# Fitting a minibinder to a bacterial PAS domain-containing protein

The target is a PAS domain-containing protein from Gammaproteobacteria, possibly just one domain of it: MTDQDTVYRRDEKSKRILVVDDNTDAVESLALLLELEGHDVRTALDGPAALELASDFRPEAVLLDIGLPGMDGYEVARRLRDRPETREALIIAITGYGQLEDRALTKAAGFNHHLVKPVDPEELGALLT

The starting binder is a 63-residue minibinder: SKEKLKRLFRILRRYLKKYAKSPDYEEYFKIFKKRVRKFPEKSEDVDEEEVEEKIEEFEEQFQ

Predicted structure:
Amino acid sequence: MTDQDTVYRRDEKSKRILVVDDNTDAVESLALLLELEGHDVRTALDGPAALELASDFRPEAVLLDIGLPGMDGYEVARRLRDRPETREALIIAITGYGQLEDRALTKAAGFNHHLVKPVDPEELGALLT
Amino acid sequence: SKEKLKRLFRILRRYLKKYAKSPDYEEYFKIFKKRVRKFPEKSEDVDEEEVEEKIEEFEEQFQ
Repeated sequence: MTDQDTVYRRDEKSKRILVVDDNTDAVESLALLLELEGHDVRTALDGPAALELASDFRPEAVLLDIGLPGMDGYEVARRLRDRPETREALIIAITGYGQLEDRALTKAAGFNHHLVKPVDPEELGALLT
Repeated sequence: SKEKLKRLFRILRRYLKKYAKSPDYEEYFKIFKKRVRKFPEKSEDVDEEEVEEKIEEFEEQFQ
């Protein structure tokens, strides 16, 4: 038996991750890359779908395109922070080149980090640990 | 699994075609290669040689 058998340890490598982007190929490709790392990934194409899915899935991390049409990413983040099942989630803002980011709004909405496309999987992985 | 690898290549082919003339294309493809090359480390049923063959095939399509 190893010392690991006598010490309680949670599996900290695998996370429940929600990816939200209105571009189907972007969301699907990022989800598959994250699944290669062993994560449990769900995807949503708009804000309302993301919020509905999050209630049951209880994501530990949310990768969220701020520039969503309709309900934008700032509103999604604010609503996730208002819910006990997602209040403590790691929320990462994703922006495209040329998208405006309002740092006061992102801080107020509860984003933890911000990444600019294209997303570097190594940079993302460091944020998820 | 081999099926997840095939699906990933199919989806990324569609994604990269949208950016084929973008200045960001090379960075997207570099990131893609980095990830799929680690796939055999994550799945015992995927051959490293098969992954490299798929990458070369993919590169020829976009040259």

The site has a hydrophobic middle and acidic edges. One target helix presents Ala26, Ser29, Leu32, Leu33 and Leu36, with Asp25 and Glu28 toward one end and Glu37 at the other. A neighboring stretch of the target offers Pro118 and Pro121, interleaved with Asp120 and Glu122. The binder's first helix lies along the target from Asp25 to Leu32, while its second covers the prolines and reaches across to Leu36 and Glu37.

All structures and effects described here come from computational prediction and may not match real binding.

## The second helix and the target's prolines

For the binder substitution Tyr28→Met, the prediction is that binding worsens. In the starting design, this second-helix tyrosine rests on the target's Pro118. With methionine, the binder cannot be placed reliably, so there are no new contacts to compare. Aromatic rings often stack well on proline, and a flexible chain may be a poor replacement for that flat face. Tyr28 stays.

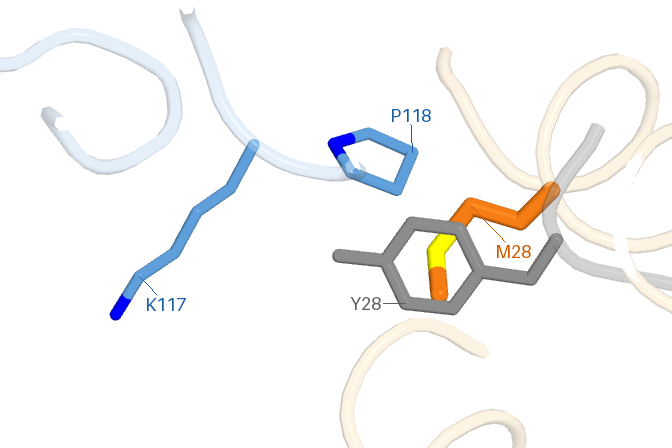
Tyr28→Met beside the target's Lys117 and Pro118, with the old side chain in gray, the new one in orange and target residues in blue. In every panel, a dashed line is a polar contact in that particular model; the discussion ignores those that don't recur across predictions.

Swap in Arg35→Met and the design ends up a stronger binder in the prediction. The arginine, further along the second helix, lies against the target's Leu33 and Pro121. Methionine keeps the Pro121 contact, and the binder's Lys38 takes over at Leu33. This nonpolar patch probably prefers a side chain that covers it without bringing a charge along. The Met35 variant becomes the best design so far.

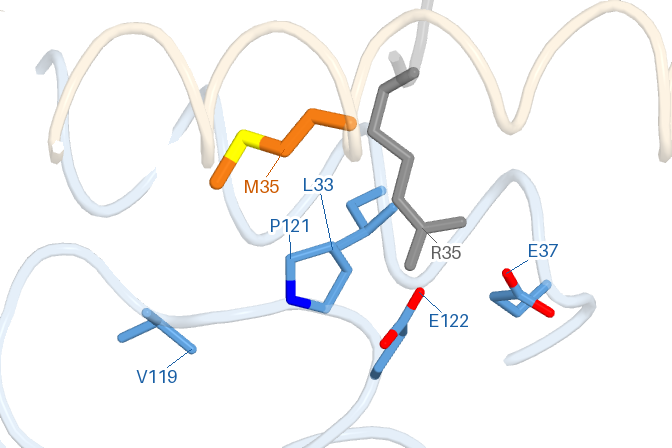
Arg35→Met among the target's Leu33, Glu37, Val119, Pro121 and Glu122.

## Both helices across the middle of the site

With Ile11→Asn/Leu12→Lys installed, the binder is expected to be far inferior to the best design so far. On the first helix, Ile11 sits against the target's Asp25 and Glu28, while Leu12 only grazes the target's Ser29. The variant has no dependable binding position. Turning both hydrophobic residues polar may weaken the interface or the binder's own fold, though neither substitution can be singled out. Both are dropped.

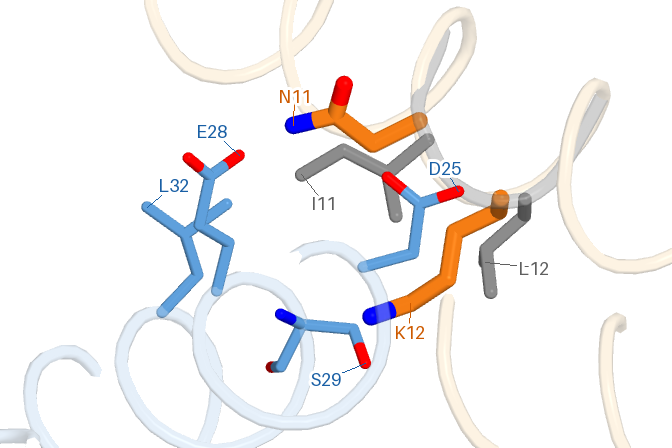
Ile11→Asn/Leu12→Lys laid onto the earlier design's pose, near the target's Asp25, Glu28, Ser29 and Leu32.

Lys34→Asn/Phe39→Lys renders the modelled binder far less sticky toward the target. Beforehand, Lys34 on the second helix forms salt bridges with the target's Asp120 and Glu122 and leans on Pro121 and Glu122. The binder's Phe39 covers the target's Leu36. Afterward, no trustworthy arrangement emerges. The pair removes a positive charge from an acidic patch and puts one beside a leucine, and either move could be costly. Neither is kept.

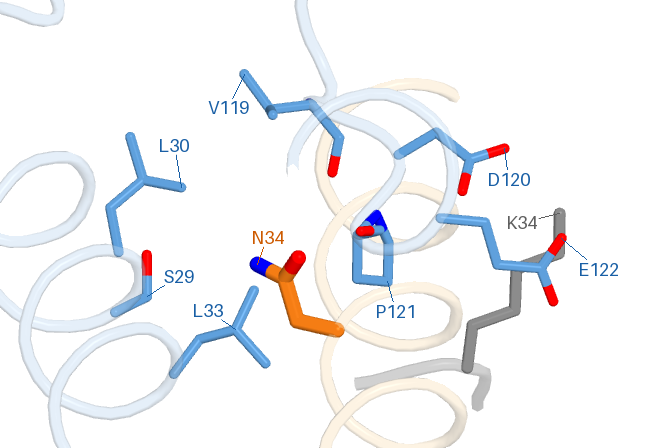
Lys34→Asn laid onto the earlier design's pose, with target residues including Asp120, Pro121 and Glu122.

The call for Phe39→Val is that predicted binding is about flat. The shorter valine hardly reaches the target's Leu36, which phenylalanine lies against, while the binder's Lys38 gains a contact with the target's Pro121. Either that gain compensates or the ring contributes little to begin with. Without a clear advantage for valine, the best design so far keeps Phe39.

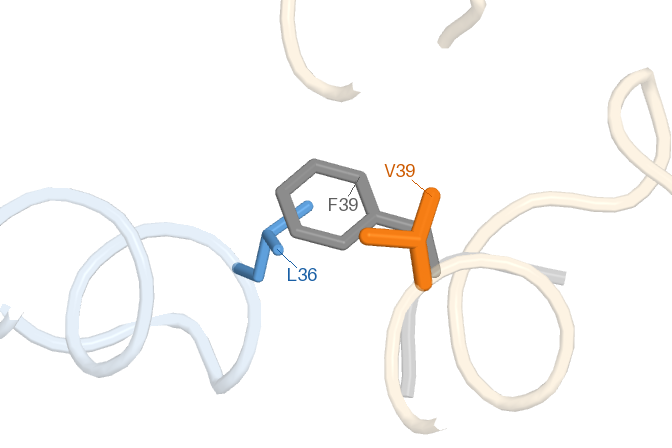
Phe39→Val next to the target's Leu36.

The Leu8→Met/Ile31→Leu variant is predicted to engage the target far less strongly than the best design so far. Leu8, on the first helix, fits against the target's Ser29 and Leu32. Ile31, on the second, meets the target's Pro118 and Asp120. Both replacements are hydrophobic, yet the variant's placement becomes uncertain. This suggests that side-chain shape matters at one or both positions, and the pair is discarded.

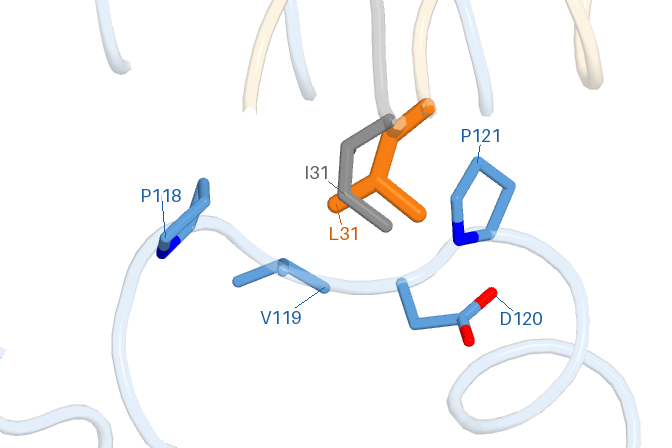
Ile31→Leu beside the target's Pro118, Val119, Asp120 and Pro121.

For Arg7→Lys, the computed consequence is that binding improves. Both side chains lie on the target's Leu32 from the first helix, and both carry a positive charge. Further along that helix, the binder's Tyr15 regains a contact with the target's Ala26 that is also present in the starting design. Lysine's slimmer tip may let the helix settle more comfortably. Lys7 joins Met35 in the best design so far.

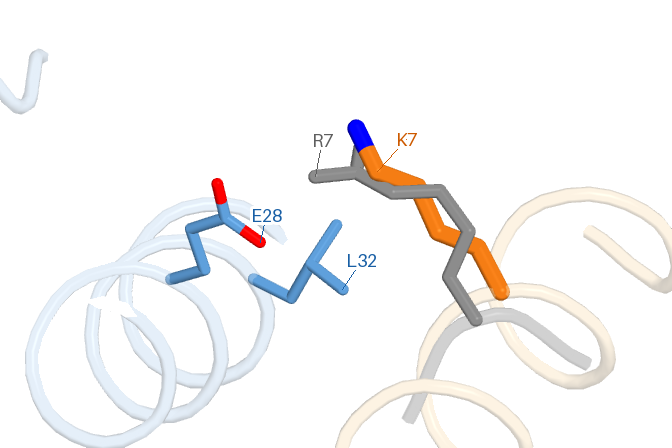
Arg7→Lys near the target's Glu28 and Leu32.

Swap in Lys7→Tyr/Lys38→Ile and the design ends up a far weaker binder in the prediction. Lys7 touches the target's Leu32, while the second helix's Lys38 lies over the target's Leu33 and forms a salt bridge with Glu37. The variant yields no reliable complex. Lysine suits a border between leucines and acids because it has a nonpolar stem and a charged tip. Isoleucine cannot make that salt bridge, but the bulky tyrosine could equally be responsible. Both lysines stay.

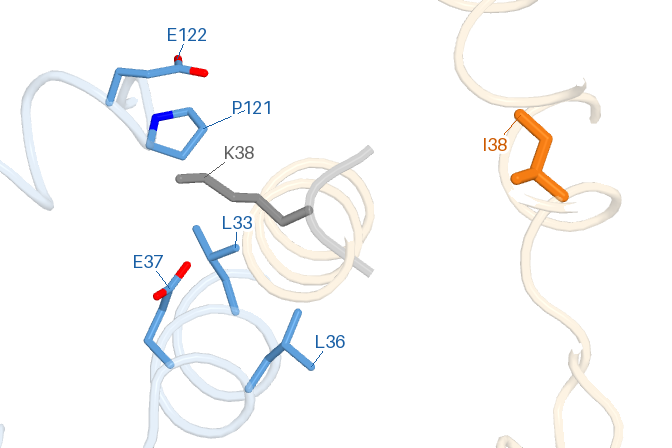
Lys38→Ile laid onto the earlier design's pose, with target residues including Leu33, Leu36 and Glu37.

## Around the target's Pro118 loop

With Glu27→Trp installed, the binder is expected to be inferior to the best design so far. This position, early in the second helix, touches the target's Pro118 whether it holds glutamate or tryptophan, so the contacts do not explain the decline. Offering a proline a large ring is apparently no guarantee of a better fit. The tryptophan is not carried forward.

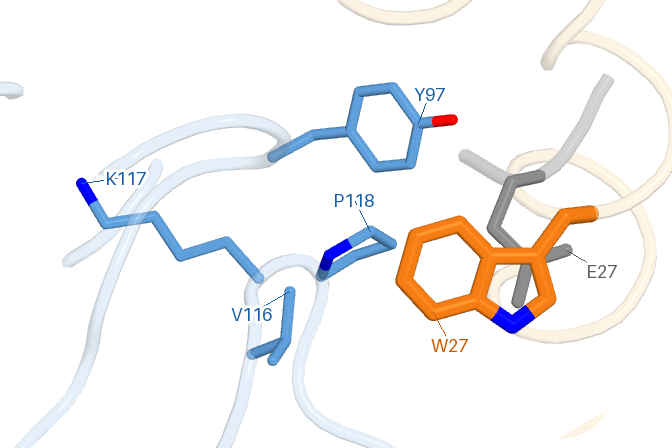
Glu27→Trp near the target's Tyr97, Val116, Lys117 and Pro118.

Glu27→Arg/Asp45→Pro makes the modelled binder much less sticky. Arginine preserves glutamate's contact with the target's Pro118 and adds a hydrogen bond to the backbone of Lys117. Binder position 45, in a loop, has no consistent target contact before or after.

The whole binder shifts, however. Its Lys4 gains a salt bridge to the target's Glu35, its Tyr15 a hydrogen bond to the backbone of the target's Ala26, and its Ile31 a contact with the target's Pro121. Meanwhile, its Arg14 loses the salt bridge to the target's Glu28, and its Lys42 leaves the target's Leu36 and Glu37. New contacts need not make up for old ones. Either the charge reversal or proline's backbone constraint could cause the shift, and both substitutions are dropped.

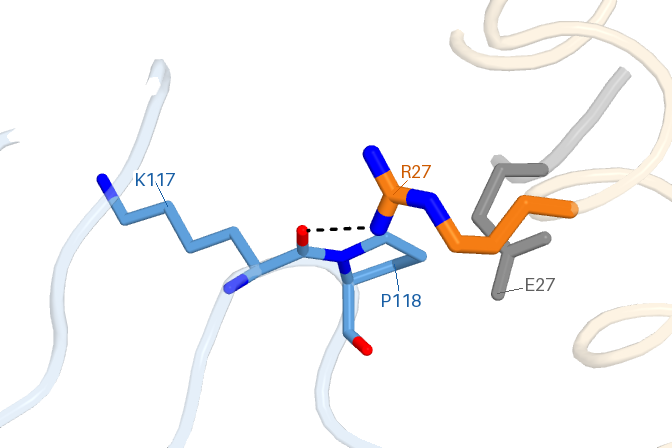
Glu27→Arg beside the target's Lys117 and Pro118.

The call for Glu27→Ser/Ile31→Val is that predicted binding is up. The smaller residues keep their predecessors' contacts: Ser27 with the target's Pro118, and Val31 with the target's Pro118 and Asp120. Between them, the binder's Tyr28 now also reaches the target's Lys117. Less bulk may let this helix nestle against the loop, although the credit belongs to the pair together. Both join Lys7 and Met35 in the best design so far.

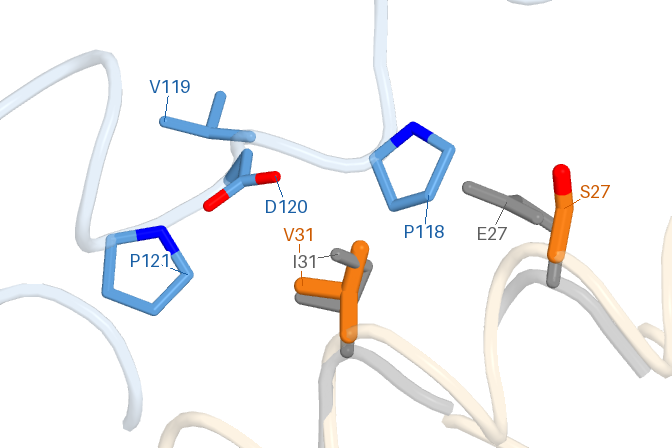
Glu27→Ser/Ile31→Val alongside the target's Pro118, Val119, Asp120 and Pro121.

## The rim of the interface

The Glu44→Gln variant is predicted to engage the target about as strongly as the best design so far. Glu44 sits in a binder loop and just brushes the target's Thr2, while glutamine makes no lasting contact. A charge this peripheral probably matters little to the interface. Glu44 is retained.

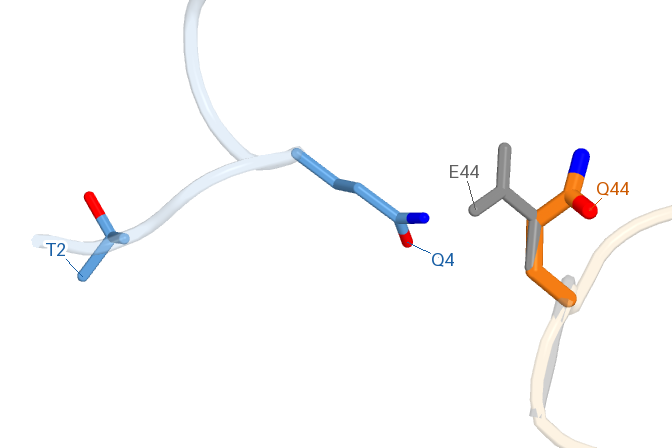
Glu44→Gln near the target's Thr2 and Gln4.

For Asp24→Gly, the prediction is that binding worsens sharply. Asp24, near the start of the second helix, rests against the target's Tyr97, which glycine scarcely touches. The losses spread: the binder's Tyr28 leaves the target's Lys117, its Tyr15 leaves the target's Ala26, and its Arg14 loses the salt bridge to the target's Glu28. Glycine both removes a side chain and tends to loosen helices, so it may unsettle how the whole binder sits. Asp24 stays.

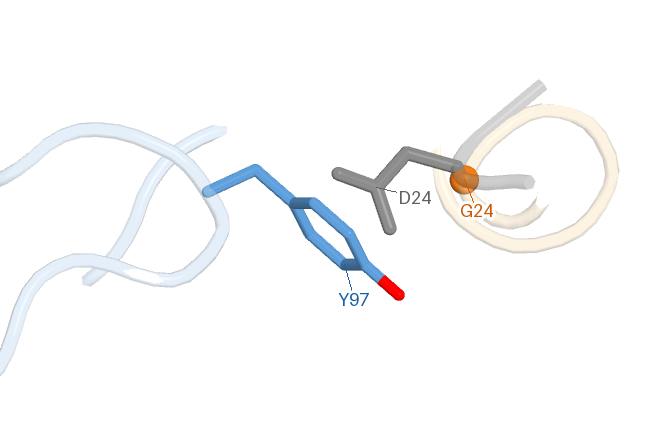
Asp24→Gly next to the target's Tyr97.

## The first helix and the target's Ser29

Swap in Leu12→His/Tyr15→Met and the variant ends up with predicted binding much like that of the best design so far. Where Leu12 only skims the target's Ser29, histidine presses against it and forms a hydrogen bond. Met15 keeps tyrosine's contact with the target's Asp25 but gives up Ala26.

Elsewhere, the binder's Val31 trades the target's Asp120 for Val119, and its Lys38 replaces its Met35 on the target's Pro121. The salt bridge from binder Arg14 to target Glu28 also disappears. Gains and losses seem to cancel, and the pair is not adopted.

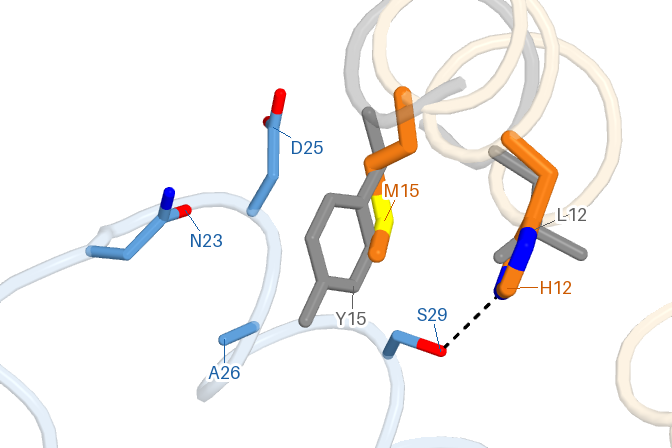
Leu12→His/Tyr15→Met near the target's Asn23, Asp25, Ala26 and Ser29.

## Toward the ends of the second helix

With Tyr28→Met installed, this time alongside Ser27 and Val31, the binder is expected to be far inferior to the best design so far. Tyrosine here spans the target's Lys117 and Pro118, whereas methionine holds only Pro118. Across the interface, the binder's Arg14 and Tyr15 lose their packing against the target's Asp25, and Arg14 loses its salt bridge to the target's Glu28. Methionine fares worse in both backgrounds, suggesting that the tyrosine helps orient the whole binder. Tyr28 is kept.

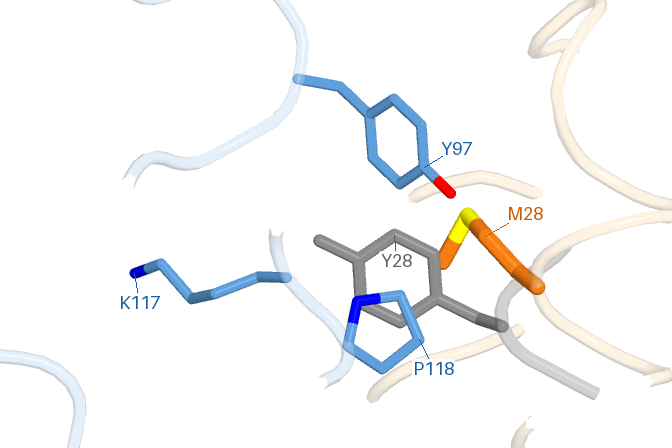
Tyr28→Met among the target's Tyr97, Lys117 and Pro118.

Asp24→Gly/Lys42→Leu leaves the modelled binder far less sticky toward the target. Glycine again all but loses aspartate's contact with the target's Tyr97. The binder's Lys42 lies on the target's Leu36 and pairs with Glu37, but leucine finds no steady partner.

The binder's Pro23 does pick up the target's Tyr97, and its Tyr15 hydrogen-bonds to the backbone of the target's Ala26. Against that, binder residues Arg14, Tyr28 and Lys34 lose their links to the target's Glu28, Lys117 and Pro121, respectively. Because Asp24→Gly alone already causes a large predicted drop, the leucine's share is unclear. Neither substitution is kept.

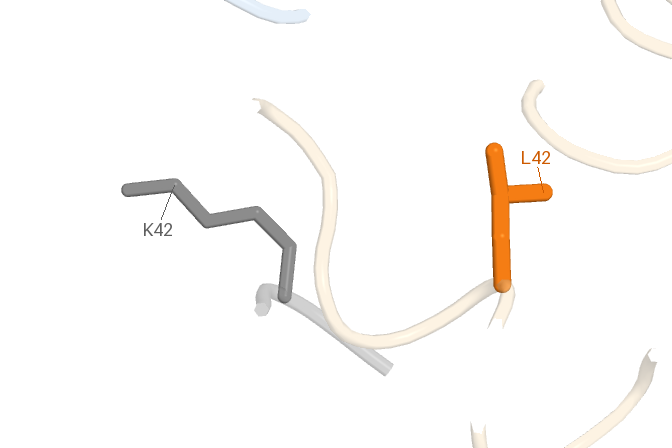
Lys42→Leu with the old binder laid onto the new pose and no target residue close enough to be drawn.

## What this target wants from a binder

The best design overall carries Arg7→Lys/Glu27→Ser/Ile31→Val/Arg35→Met. It is predicted to bind far better than the starting design, and its interface is modelled with confidence.

Its sequence is: SKEKLKKLFRILRRYLKKYAKSPDYESYFKVFKKMVRKFPEKSEDVDEEEVEEKIEEFEEQFQ

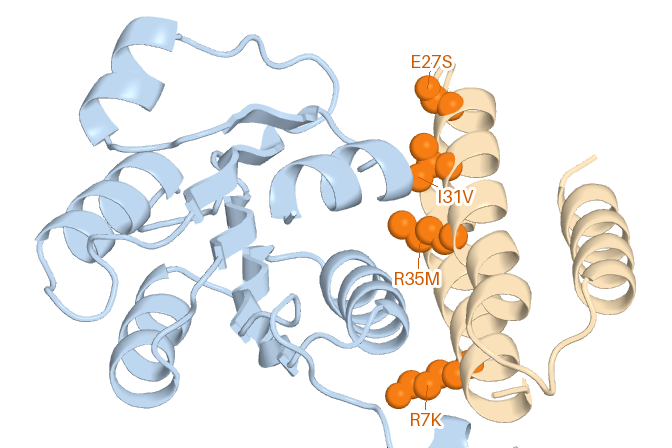
The whole final complex, with the target in pale blue, the binder in pale orange and the side chains that differ from the start as orange spheres.

Around the target's prolines, the predictions favor a closely fitted second helix. That means tyrosine at binder position 28 against the target's Lys117 and Pro118, flanked by the compact pairing of Ser27 and Val31. They also favor uncharged methionine over arginine at position 35, facing the target's Pro121, and aspartate over glycine at position 24, facing the target's Tyr97.

Along the target's leucine-bearing helix, the favored design uses the binder's Lys7, Leu8, Ile11 and Tyr15 for packing, and position 39 accepts either phenylalanine or valine. Positive side chains meet the acidic edges: binder Arg14 pairs with target Asp25 and Glu28, binder Lys34 with target Asp120 and Glu122, and binder Lys38 and Lys42 with target Glu37. These charges look worth preserving, although no variant tests any of them alone.

The predictions argue against glycine at binder position 24, tryptophan at 27 and methionine at 28. They also disfavor the paired substitutions that make positions 11 and 12 polar, reshape 8 and 31, combine Arg27 with Pro45, or remove interface lysines. Overall, they favor modest side chains around the binder's Tyr28, nonpolar cover for the middle of the site and positive charge at its edges.